# Reshaping an antibody against a Ras-associating domain

The target is the Ras-associating domain of mouse Ral guanine nucleotide dissociation stimulator-like 2.

Target sequence: DCRIIRVQMELGEDGSVYKSILVTSQDKAPSVISRVLKKNNRDSAVASEFELVQLLPGDRELTIPHSANVFYAMDGASHDFLLRQRRR

Starting antibody Fv, numbered sequentially along each chain: VH: QVQLVQSGAEVKKPGASVKVSCKASGYKYRHGNENWMRQAPGQGLEWMGWISPRSGRTTYADKFQGRVTFTLDTSISTAYMELSRLRSDDTAVYYCARPSDRYGAPFGGFAIWGQGTLVTVSS VL: DVVMTQSPLSLPVTLGQPASISCRSSQSLGDDGTIAELHWYLQKPGQSPQLLIYLVSNPASGVPDRFSGSGSGTDFTLKISRVEAEDVGVYYCMQADELPYTFGQGTKLEIK

Backbone model:
Amino acid sequence: DCRIIRVQMELGEDGSVYKSILVTSQDKAPSVISRVLKKNNRDSAVASEFELVQLLPGDRELTIPHSANVFYAMDGASHDFLLRQRRR
Amino acid sequence: QVQLVQSGAEVKKPGASVKVSCKASGYKYRHGNENWMRQAPGQGLEWMGWISPRSGRTTYADKFQGRVTFTLDTSISTAYMELSRLRSDDTAVYYCARPSDRYGAPFGGFAIWGQGTLVTVSS
Amino acid sequence: DVVMTQSPLSLPVTLGQPASISCRSSQSLGDDGTIAELHWYLQKPGQSPQLLIYLVSNPASGVPDRFSGSGSGTDFTLKISRVEAEDVGVYYCMQADELPYTFGQGTKLEIK
Repeated sequence: DCRIIRVQMELGEDGSVYKSILVTSQDKAPSVISRVLKKNNRDSAVASEFELVQLLPGDRELTIPHSANVFYAMDGASHDFLLRQRRR
Repeated sequence: QVQLVQSGAEVKKPGASVKVSCKASGYKYRHGNENWMRQAPGQGLEWMGWISPRSGRTTYADKFQGRVTFTLDTSISTAYMELSRLRSDDTAVYYCARPSDRYGAPFGGFAIWGQGTLVTVSS
Repeated sequence: DVVMTQSPLSLPVTLGQPASISCRSSQSLGDDGTIAELHWYLQKPGQSPQLLIYLVSNPASGVPDRFSGSGSGTDFTLKISRVEAEDVGVYYCMQADELPYTFGQGTKLEIK
């Protein structure tokens, strides 16, 4: 029904505090991104300019597509995520 | 399965510096920050700051800004805390601590603590 | 800085009886759809602190089910349904919602 993820933001050193987010089976990447941005006082930031990255064993990373469901990305995998700005 | 092993007790005079090590055994550093706390005798816990193993970046509580330095040697999985210009009220047990391994379970709080390092500052 | 205030600071308890420890924060924790980063630790005599409850209500690995946590906003509670001799020590709440991370003053639980 619900899962807890831990998200850290790669913007600004002062904003690197981990946030624990409760995700439901209806949460896609943009909604999670928006909540993390809002919690870090980035209300004016646009979710599409950021990417959510799942941190995996062996120092691997998996960028979560904006169309993807974050709840199901955790099946048998890491609950740790990084939020960073997309490269242009 | 992960342990944090700290360096031994130290006795210092006022004005000196101390460097406490905190070695992670069992595996290499992952993503969680290494935190430092202290506890004066008979007193509560006080957070001093953390260092990120990913970036090497540090955050210090304002009280310690300018006197404390955290460093990390990832090749030997060891974090260091150096406190300078010691005063008698820096006498405390110093702890390193970190969140649990994030694989397989959500993580909050400091699940892994070092055994503590007593630093005594006396003339 | 977020100030964490525990009560009571001293808690003598008869074996087998329940115990309750309060932790109040100077500002609301866990706003905007995030879970409060409110954690509980037990420091047994002569030992390092050990994580007891994380994120308000989740028991850490190996923690007996007689320990429970609850609360929201500014008010949080740790409960022990039946105190055992091994529960003696000092209990700390800690917030990690904002920097600097801050602890409560501690609650010393003793068997009377």

All structures and binding effects here are computed predictions rather than laboratory measurements.

## Mutant 1

Heavy-chain His31 to Tyr, Asn33 to Lys and Ser100 to Pro accompany light-chain Thr34 to Ser. The histidine contacts target Tyr18 and Leu55, and the threonine contacts target Ile21 and Lys39.

The mutant ranks level with the start, which remains the working design. The tyrosine hydrogen-bonds to target Glu61 and the lysine to target Gln8 and Ser16, but the serine loosens its hold, perhaps offsetting those gains.

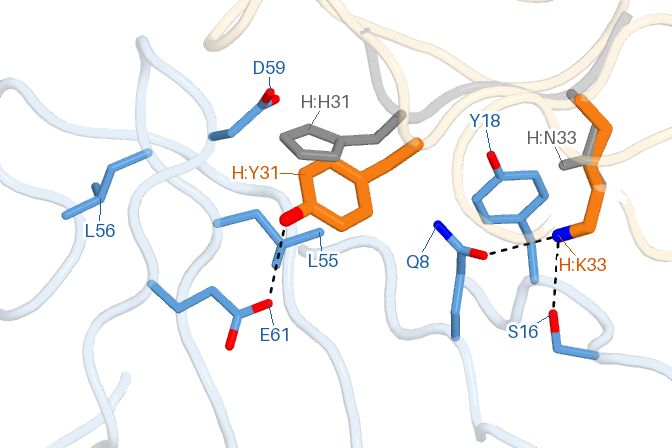
Heavy-chain His31 to Tyr and Asn33 to Lys near target Gln8, Ser16 and Glu61, with old side chains gray, new ones orange and target residues blue. In every panel, a dashed line is a polar contact in that particular model; only those that persist from model to model count as bonds in the text.

## Mutant 2

Heavy-chain Arg54 to Lys and Pro99 to Tyr, with light-chain Asn58 to Met, replace residues that only graze the target.

Predicted binding is essentially unchanged. The lysine forms a salt bridge with target Glu10, the tyrosine meets target Arg6 and Tyr18, and the methionine reaches target Ile4. Contacts lost elsewhere may cancel the benefit.

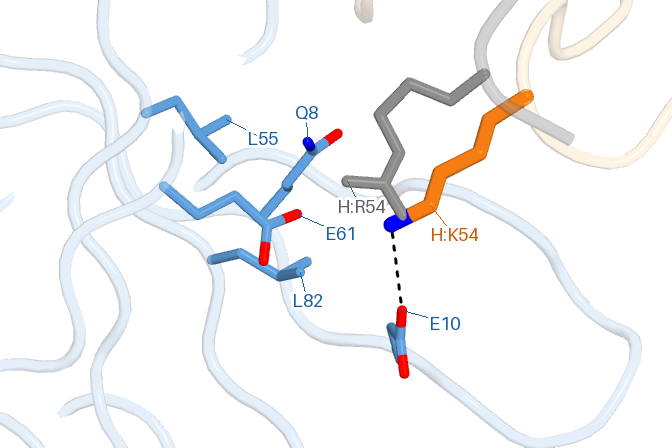
Heavy-chain Arg54 to Lys near target Glu10 and Glu61.

## Mutant 3

Heavy-chain Arg102 to Ala, Tyr103 to Gln and Phe107 to Ile join light-chain Thr34 to Ser. The arginine pairs with target Asp80, while the aromatic residues rest on target Pro57 and Arg6.

The ranking hardly moves. The salt bridge disappears and the glutamine finds no lasting partner, so neither of those original contacts seems essential here.

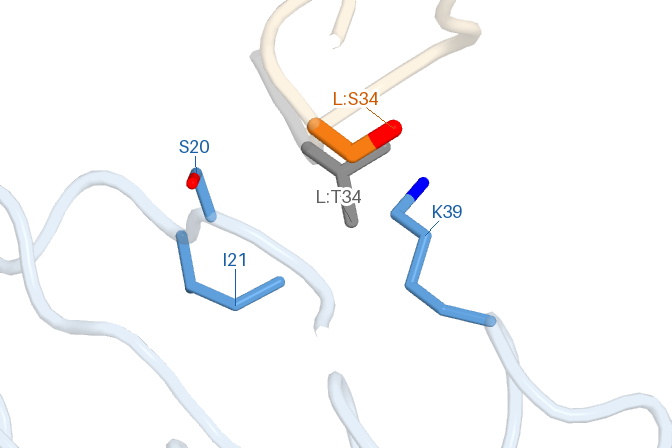
Light-chain Thr34 to Ser beside target Ile21 and Lys39.

## Mutant 4

Heavy-chain Arg57 to Lys and Arg102 to Gln come with light-chain Asp32 to Glu. The original residues touch target Glu13, Asp80 and Lys38, respectively.

This is a comparable predicted binder. The longer glutamate forms a salt bridge with target Lys38, possibly compensating for the one lost at target Asp80.

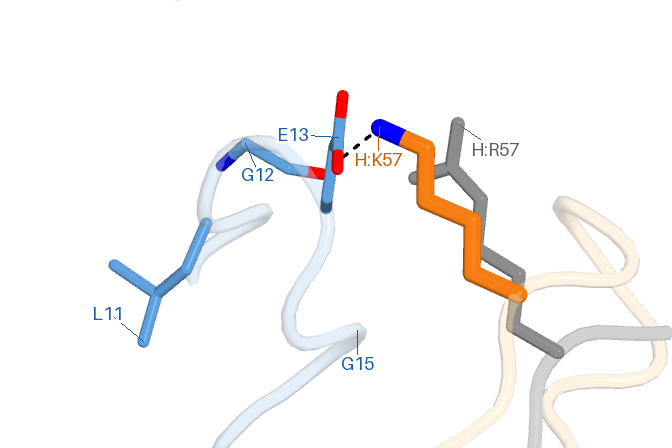
Heavy-chain Arg57 to Lys near target Gly12, Glu13 and Gly15.

## Mutant 5

Heavy-chain Arg57 to His and Phe107 to Gln, plus light-chain Thr34 to Leu, alter residues lying against target Glu13, Arg6, Ile21 and Lys39.

The mutant ranks about the same. Leucine preserves the threonine's packing without its hydrogen bond to target Lys39, suggesting that this bond is dispensable.

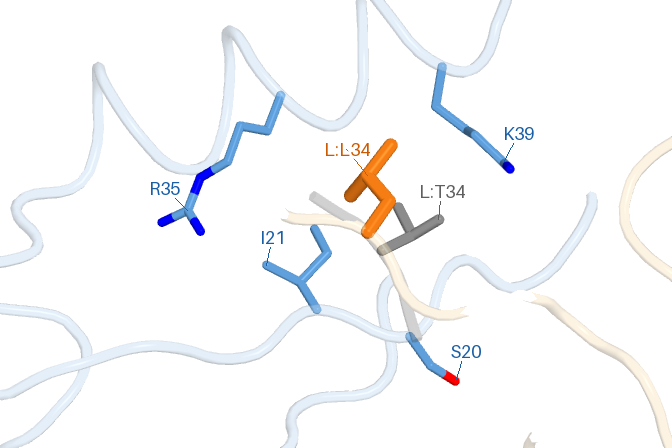
Light-chain Thr34 to Leu beside target Ile21 and Lys39.

## Mutant 6

The heavy chain takes Asn33 to Leu, Arg54 to Ile and Tyr103 to Asn. The first two originals skim the target, and the tyrosine rests on target Pro57.

The result is a poorer predicted binder, with no reliable model of the complex. Hydrophobic side chains may suit the polar surface around target Gln8 poorly, but no single replacement can be blamed.

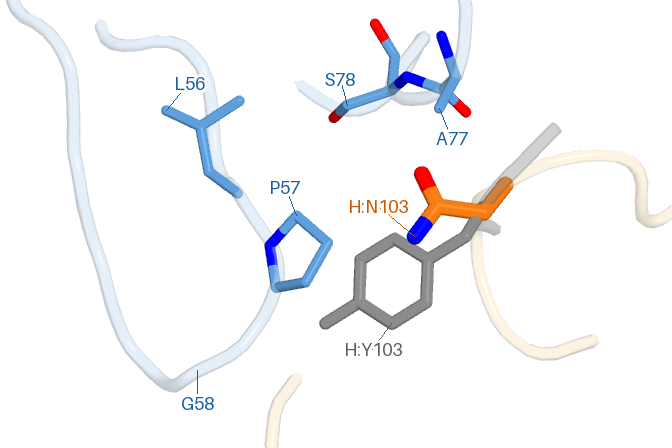
Heavy-chain Tyr103 to Asn near target Pro57 and Ser78.

## Mutant 7

Heavy-chain Arg57 to Asn joins light-chain Thr34 to Trp and Leu99 to Phe. The arginine touches target Glu13, the threonine target Ile21 and Lys39, and the leucine target Val17.

Predicted binding holds steady. Tryptophan spreads across the target's strand and helix, but light-chain Asp97 loses its bonds to target Lys19 and Lys39. The extra bulk may simply trade one interaction for another.

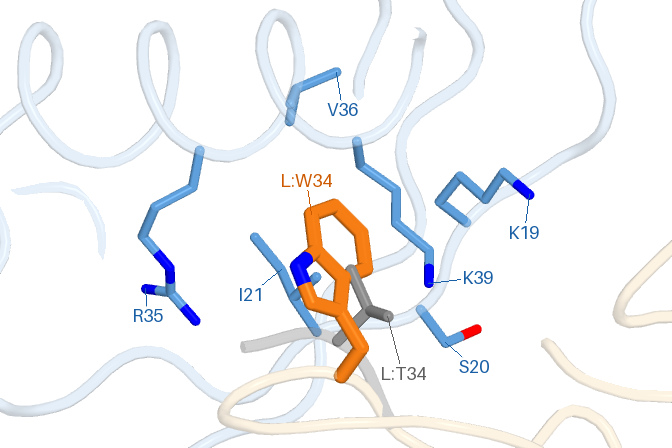
Light-chain Thr34 to Trp near target Ile21, Arg35 and Lys39.

## Mutant 8

Heavy-chain Ser100 to Pro and Arg102 to Ala accompany light-chain Glu37 to Asn. The arginine pairs with target Asp80, and the glutamate hydrogen-bonds to both backbone and side chain of target Ser20.

This mutant ranks worse and cannot be placed confidently on the target. Both heavy-chain replacements appear in earlier neutral mutants, so suspicion falls on the shorter, uncharged asparagine.

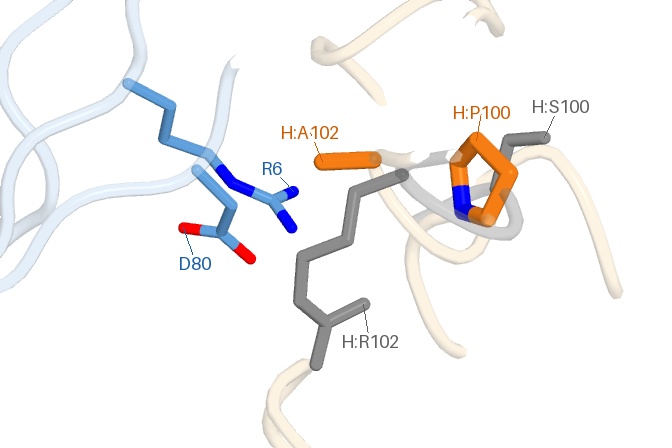
Heavy-chain Arg102 to Ala and Ser100 to Pro near target Arg6 and Asp80.

## Mutant 9

Light-chain Thr34 to Ser and Glu37 to Asn combine with heavy-chain Arg57 to Lys. The light-chain originals hold target Ser20, Ile21 and Lys39, while the arginine touches target Glu13.

The mutant is predicted to bind far more weakly, and its contacts are uncertain. The serine and lysine are tolerated in earlier combinations, again implicating the asparagine. Weakening two nearby light-chain contacts together may compound the damage.

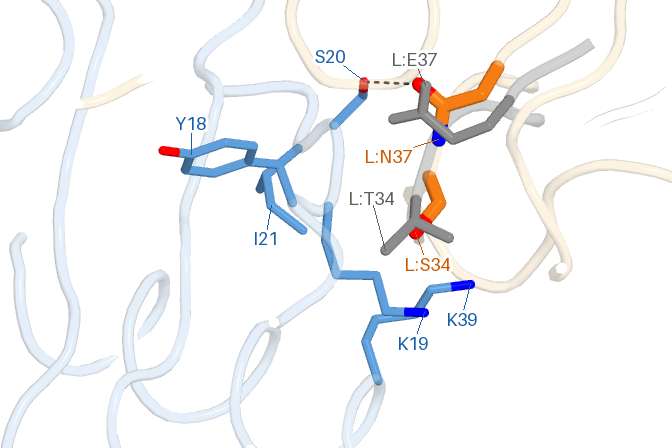
Light-chain Thr34 to Ser and Glu37 to Asn near target Ser20 and Lys39.

## Mutant 10

The heavy chain receives Arg57 to Lys, Pro99 to Val and Ala111 to Arg. The old arginine touches target Glu13, the proline brushes target Arg6, and the alanine has no stable contact.

The ranking is little changed. Valine fits against target Arg6 and Tyr18, but the new arginine puts positive charge near that same Arg6, and repulsion may erase the gain.

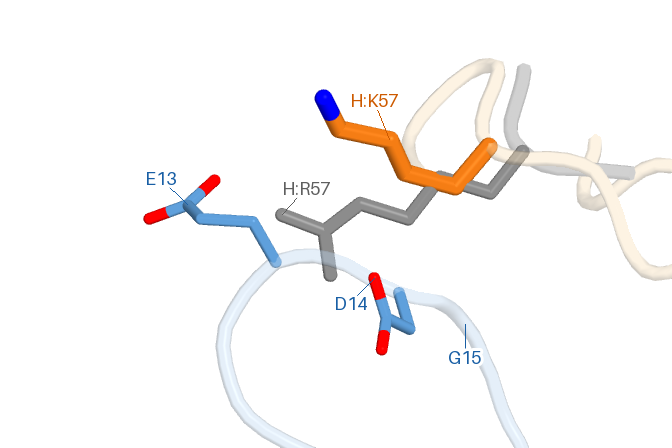
Heavy-chain Arg57 to Lys beside target Glu13 and Asp14.

## Mutant 11

Heavy-chain Ser55 to Asn and Gly104 to Asp join light-chain Gly33 to Asp. The heavy-chain originals have no regular partners, and the light-chain glycine grazes target Leu22 and Arg35.

The mutant ranks better and becomes the working design. Light-chain Asp33 makes a backbone hydrogen bond with target Leu22 and settles against target Arg35, a plausible charge match. The heavy-chain replacements touch little, although heavy-chain Tyr103 gains a backbone bond to target His79. Either loop could contribute.

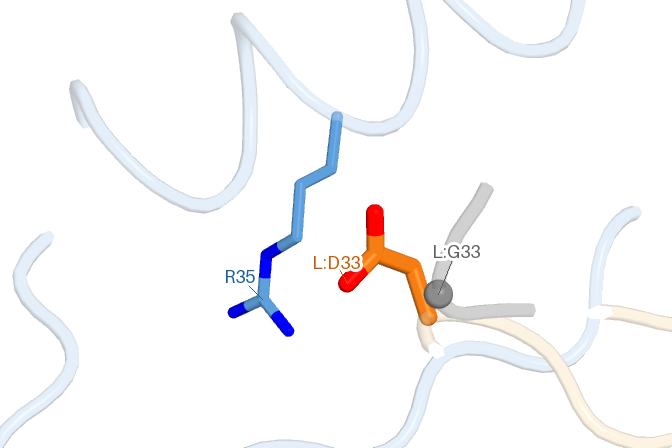
Light-chain Gly33 to Asp beside target Arg35.

## Mutant 12

Heavy-chain Thr59 to His, Ala105 to Leu and Pro106 to Leu come next. The proline sits against target Ile4 and His79, while the others make only glancing contact.

Predicted binding matches the working design. Histidine hydrogen-bonds to target Asp14 and heavy-chain Leu106 extends the proline's packing, but light-chain Asp33 loses its backbone bond, perhaps evening the balance.

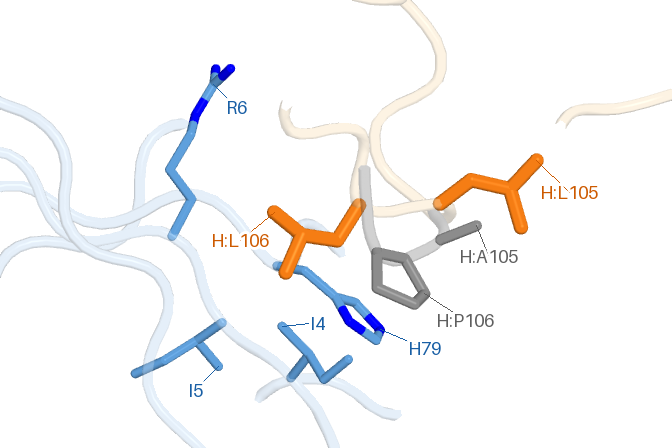
Heavy-chain Pro106 to Leu and Ala105 to Leu near target Ile4, Arg6 and His79.

## Mutant 13

Heavy-chain Asn33 to Arg accompanies light-chain Thr34 to Ser and Ile35 to Val. The asparagine's backbone bonds to target Tyr18, the threonine touches target Lys39, and the isoleucine contacts target Ile4, Ser20 and Leu22.

This is a far better predicted binder, and all three replacements carry forward. Arginine lies against target Tyr18 and hydrogen-bonds to target Gln8 and the Ser16 backbone. The smaller light-chain residues keep their contacts, while light-chain Asp33 gains a salt bridge with target Arg35. Arginine's reach and a better-seated light-chain loop may both help.

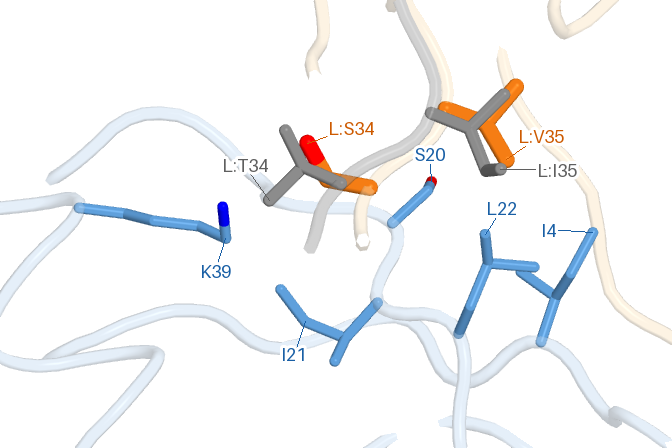
Light-chain Ile35 to Val and Thr34 to Ser near target Ile4, Leu22 and Lys39.

## Mutant 14

The heavy chain takes Tyr29 to Ser, Arg54 to Ile and Ser100 to Ile. The tyrosine contacts target Leu56, Pro57 and Asp80, and the arginine pairs with target Glu10 and Glu61.

The mutant ranks alongside the working design. Heavy-chain Ile54 gives up the salt bridges but meets target Leu82 and removes a positive charge near target Arg84, which may be an even exchange.

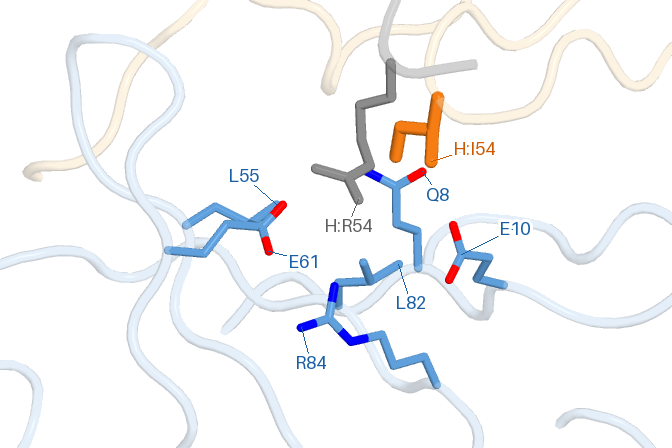
Heavy-chain Arg54 to Ile near target Glu10, Glu61, Leu82 and Arg84.

## Mutant 15

Heavy-chain Pro106 to Ser joins light-chain Ser34 to Trp and Val35 to Leu. Proline and valine both lean on target Ile4, and the old serine touches target Lys39.

The mutant is predicted to bind more weakly. The light-chain positions retain their contacts, but heavy-chain Ser106 disengages and heavy-chain Tyr103 loses its backbone bond to target His79. Lost nonpolar packing is a likely cause, though added light-chain bulk could also matter.

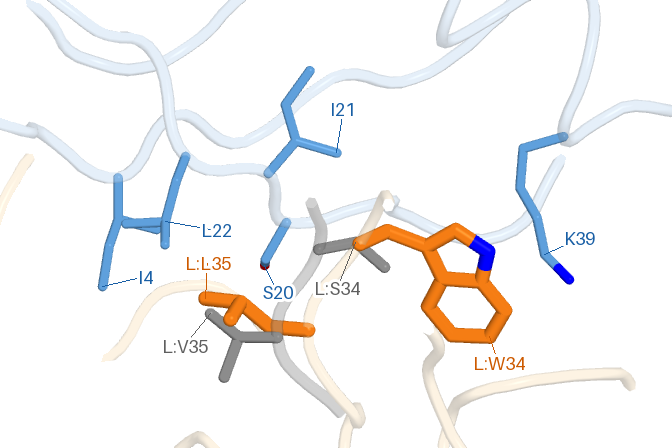
Light-chain Val35 to Leu and Ser34 to Trp near target Ile4, Leu22 and Lys39.

## Mutant 16

Heavy-chain Tyr29 to Ser and Ala105 to Leu come with light-chain Glu37 to Asn. The tyrosine contacts target Leu56, Pro57 and Asp80, the alanine brushes target His79, and the glutamate holds target Ser20.

Predicted binding stays about level. Here asparagine hydrogen-bonds to target Ser20 and the Tyr18 backbone. Its cost apparently depends on context, and the improved interface may accommodate it.

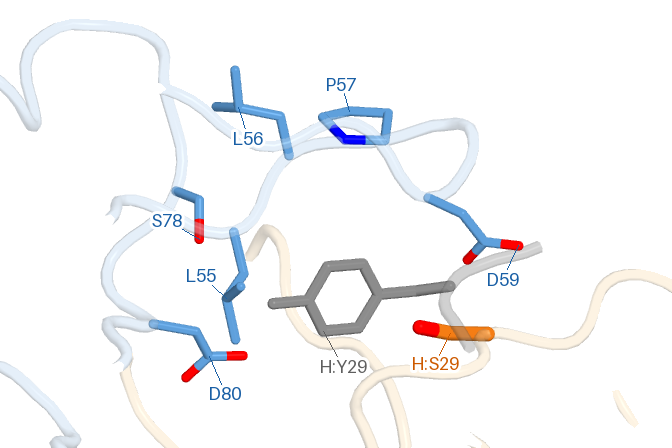
Heavy-chain Tyr29 to Ser near target Pro57, Asp59 and Asp80.

## Mutant 17

The heavy chain receives Tyr29 to Ser, His31 to Tyr, Ser52 to Gln and Pro99 to Thr. The old tyrosine contacts target Leu56, Pro57 and Asp80, and the histidine target Leu55, Leu56 and Asp59. The others touch little.

The mutant is predicted to bind more tightly and becomes the working design. Heavy-chain Ser29, Tyr31 and Thr99 hydrogen-bond to target Asp59, Glu61 and Arg6, respectively, suggesting that hydroxyl groups suit this charged surface. The first two replacements also appear separately in neutral mutants, so the gain may depend on the combination.

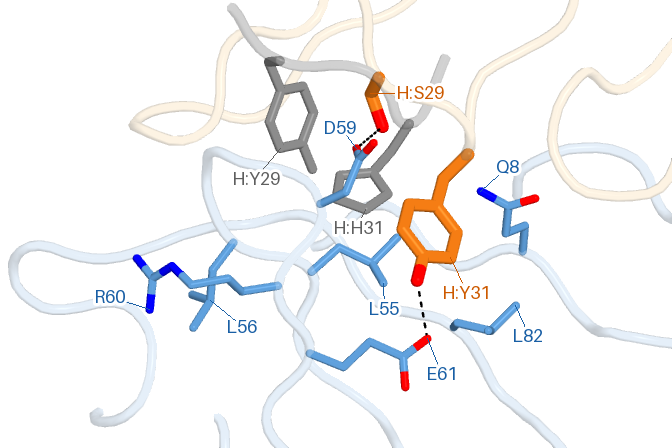
Heavy-chain His31 to Tyr and Tyr29 to Ser near target Leu55, Asp59 and Glu61.

## What this target wants

Mutant 17, which inherits the replacements of mutants 11 and 13, is the best design overall and ranks far better than the start.

Final sequence: VH: QVQLVQSGAEVKKPGASVKVSCKASGYKSRYGRENWMRQAPGQGLEWMGWIQPRNGRTTYADKFQGRVTFTLDTSISTAYMELSRLRSDDTAVYYCARTSDRYDAPFGGFAIWGQGTLVTVSS VL: DVVMTQSPLSLPVTLGQPASISCRSSQSLGDDDSVAELHWYLQKPGQSPQLLIYLVSNPASGVPDRFSGSGSGTDFTLKISRVEAEDVGVYYCMQADELPYTFGQGTKLEIK

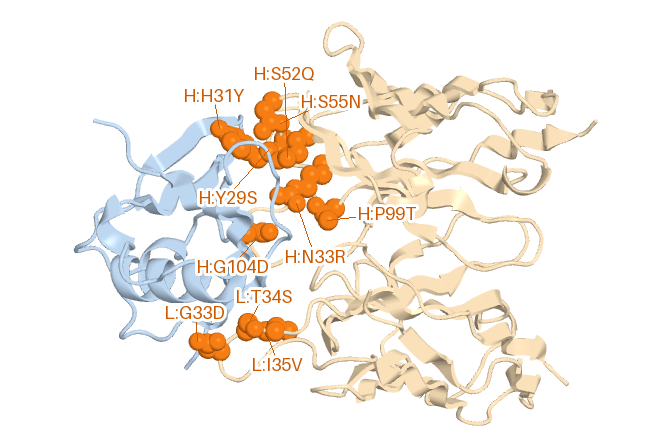
The final complex, with the target pale blue, the binder pale orange and side chains that differ from the start as orange spheres.

The predictions favor a light-chain loop that pairs with the target's strand, with light-chain Asp33 and Val35 making backbone bonds to target Leu22 and Ser20. The favored light chain has an acid at 33 facing target Arg35 and Lys39, a small residue at 34, a compact hydrophobic one at 35, and glutamate at 37 to hold target Ser20.

In the heavy chain, they favor a long hydrogen-bond donor at 33 reaching target Gln8 and Ser16, hydroxyl-bearing residues at 29, 31 and 99, and a nonpolar residue at 106 against target Ile4 and His79. Heavy-chain Tyr103 adds broad packing around target Pro57, while heavy-chain positions 57 and 102 appear more permissive.

These preferences are inferred from grouped replacements. The changes to avoid are a small polar residue at heavy-chain 106 alongside extra bulk at light-chain 34 and 35, hydrophobic residues at heavy-chain 33 and 54 together with loss of heavy-chain Tyr103, and shortening light-chain Glu37 before the surrounding interface is strengthened.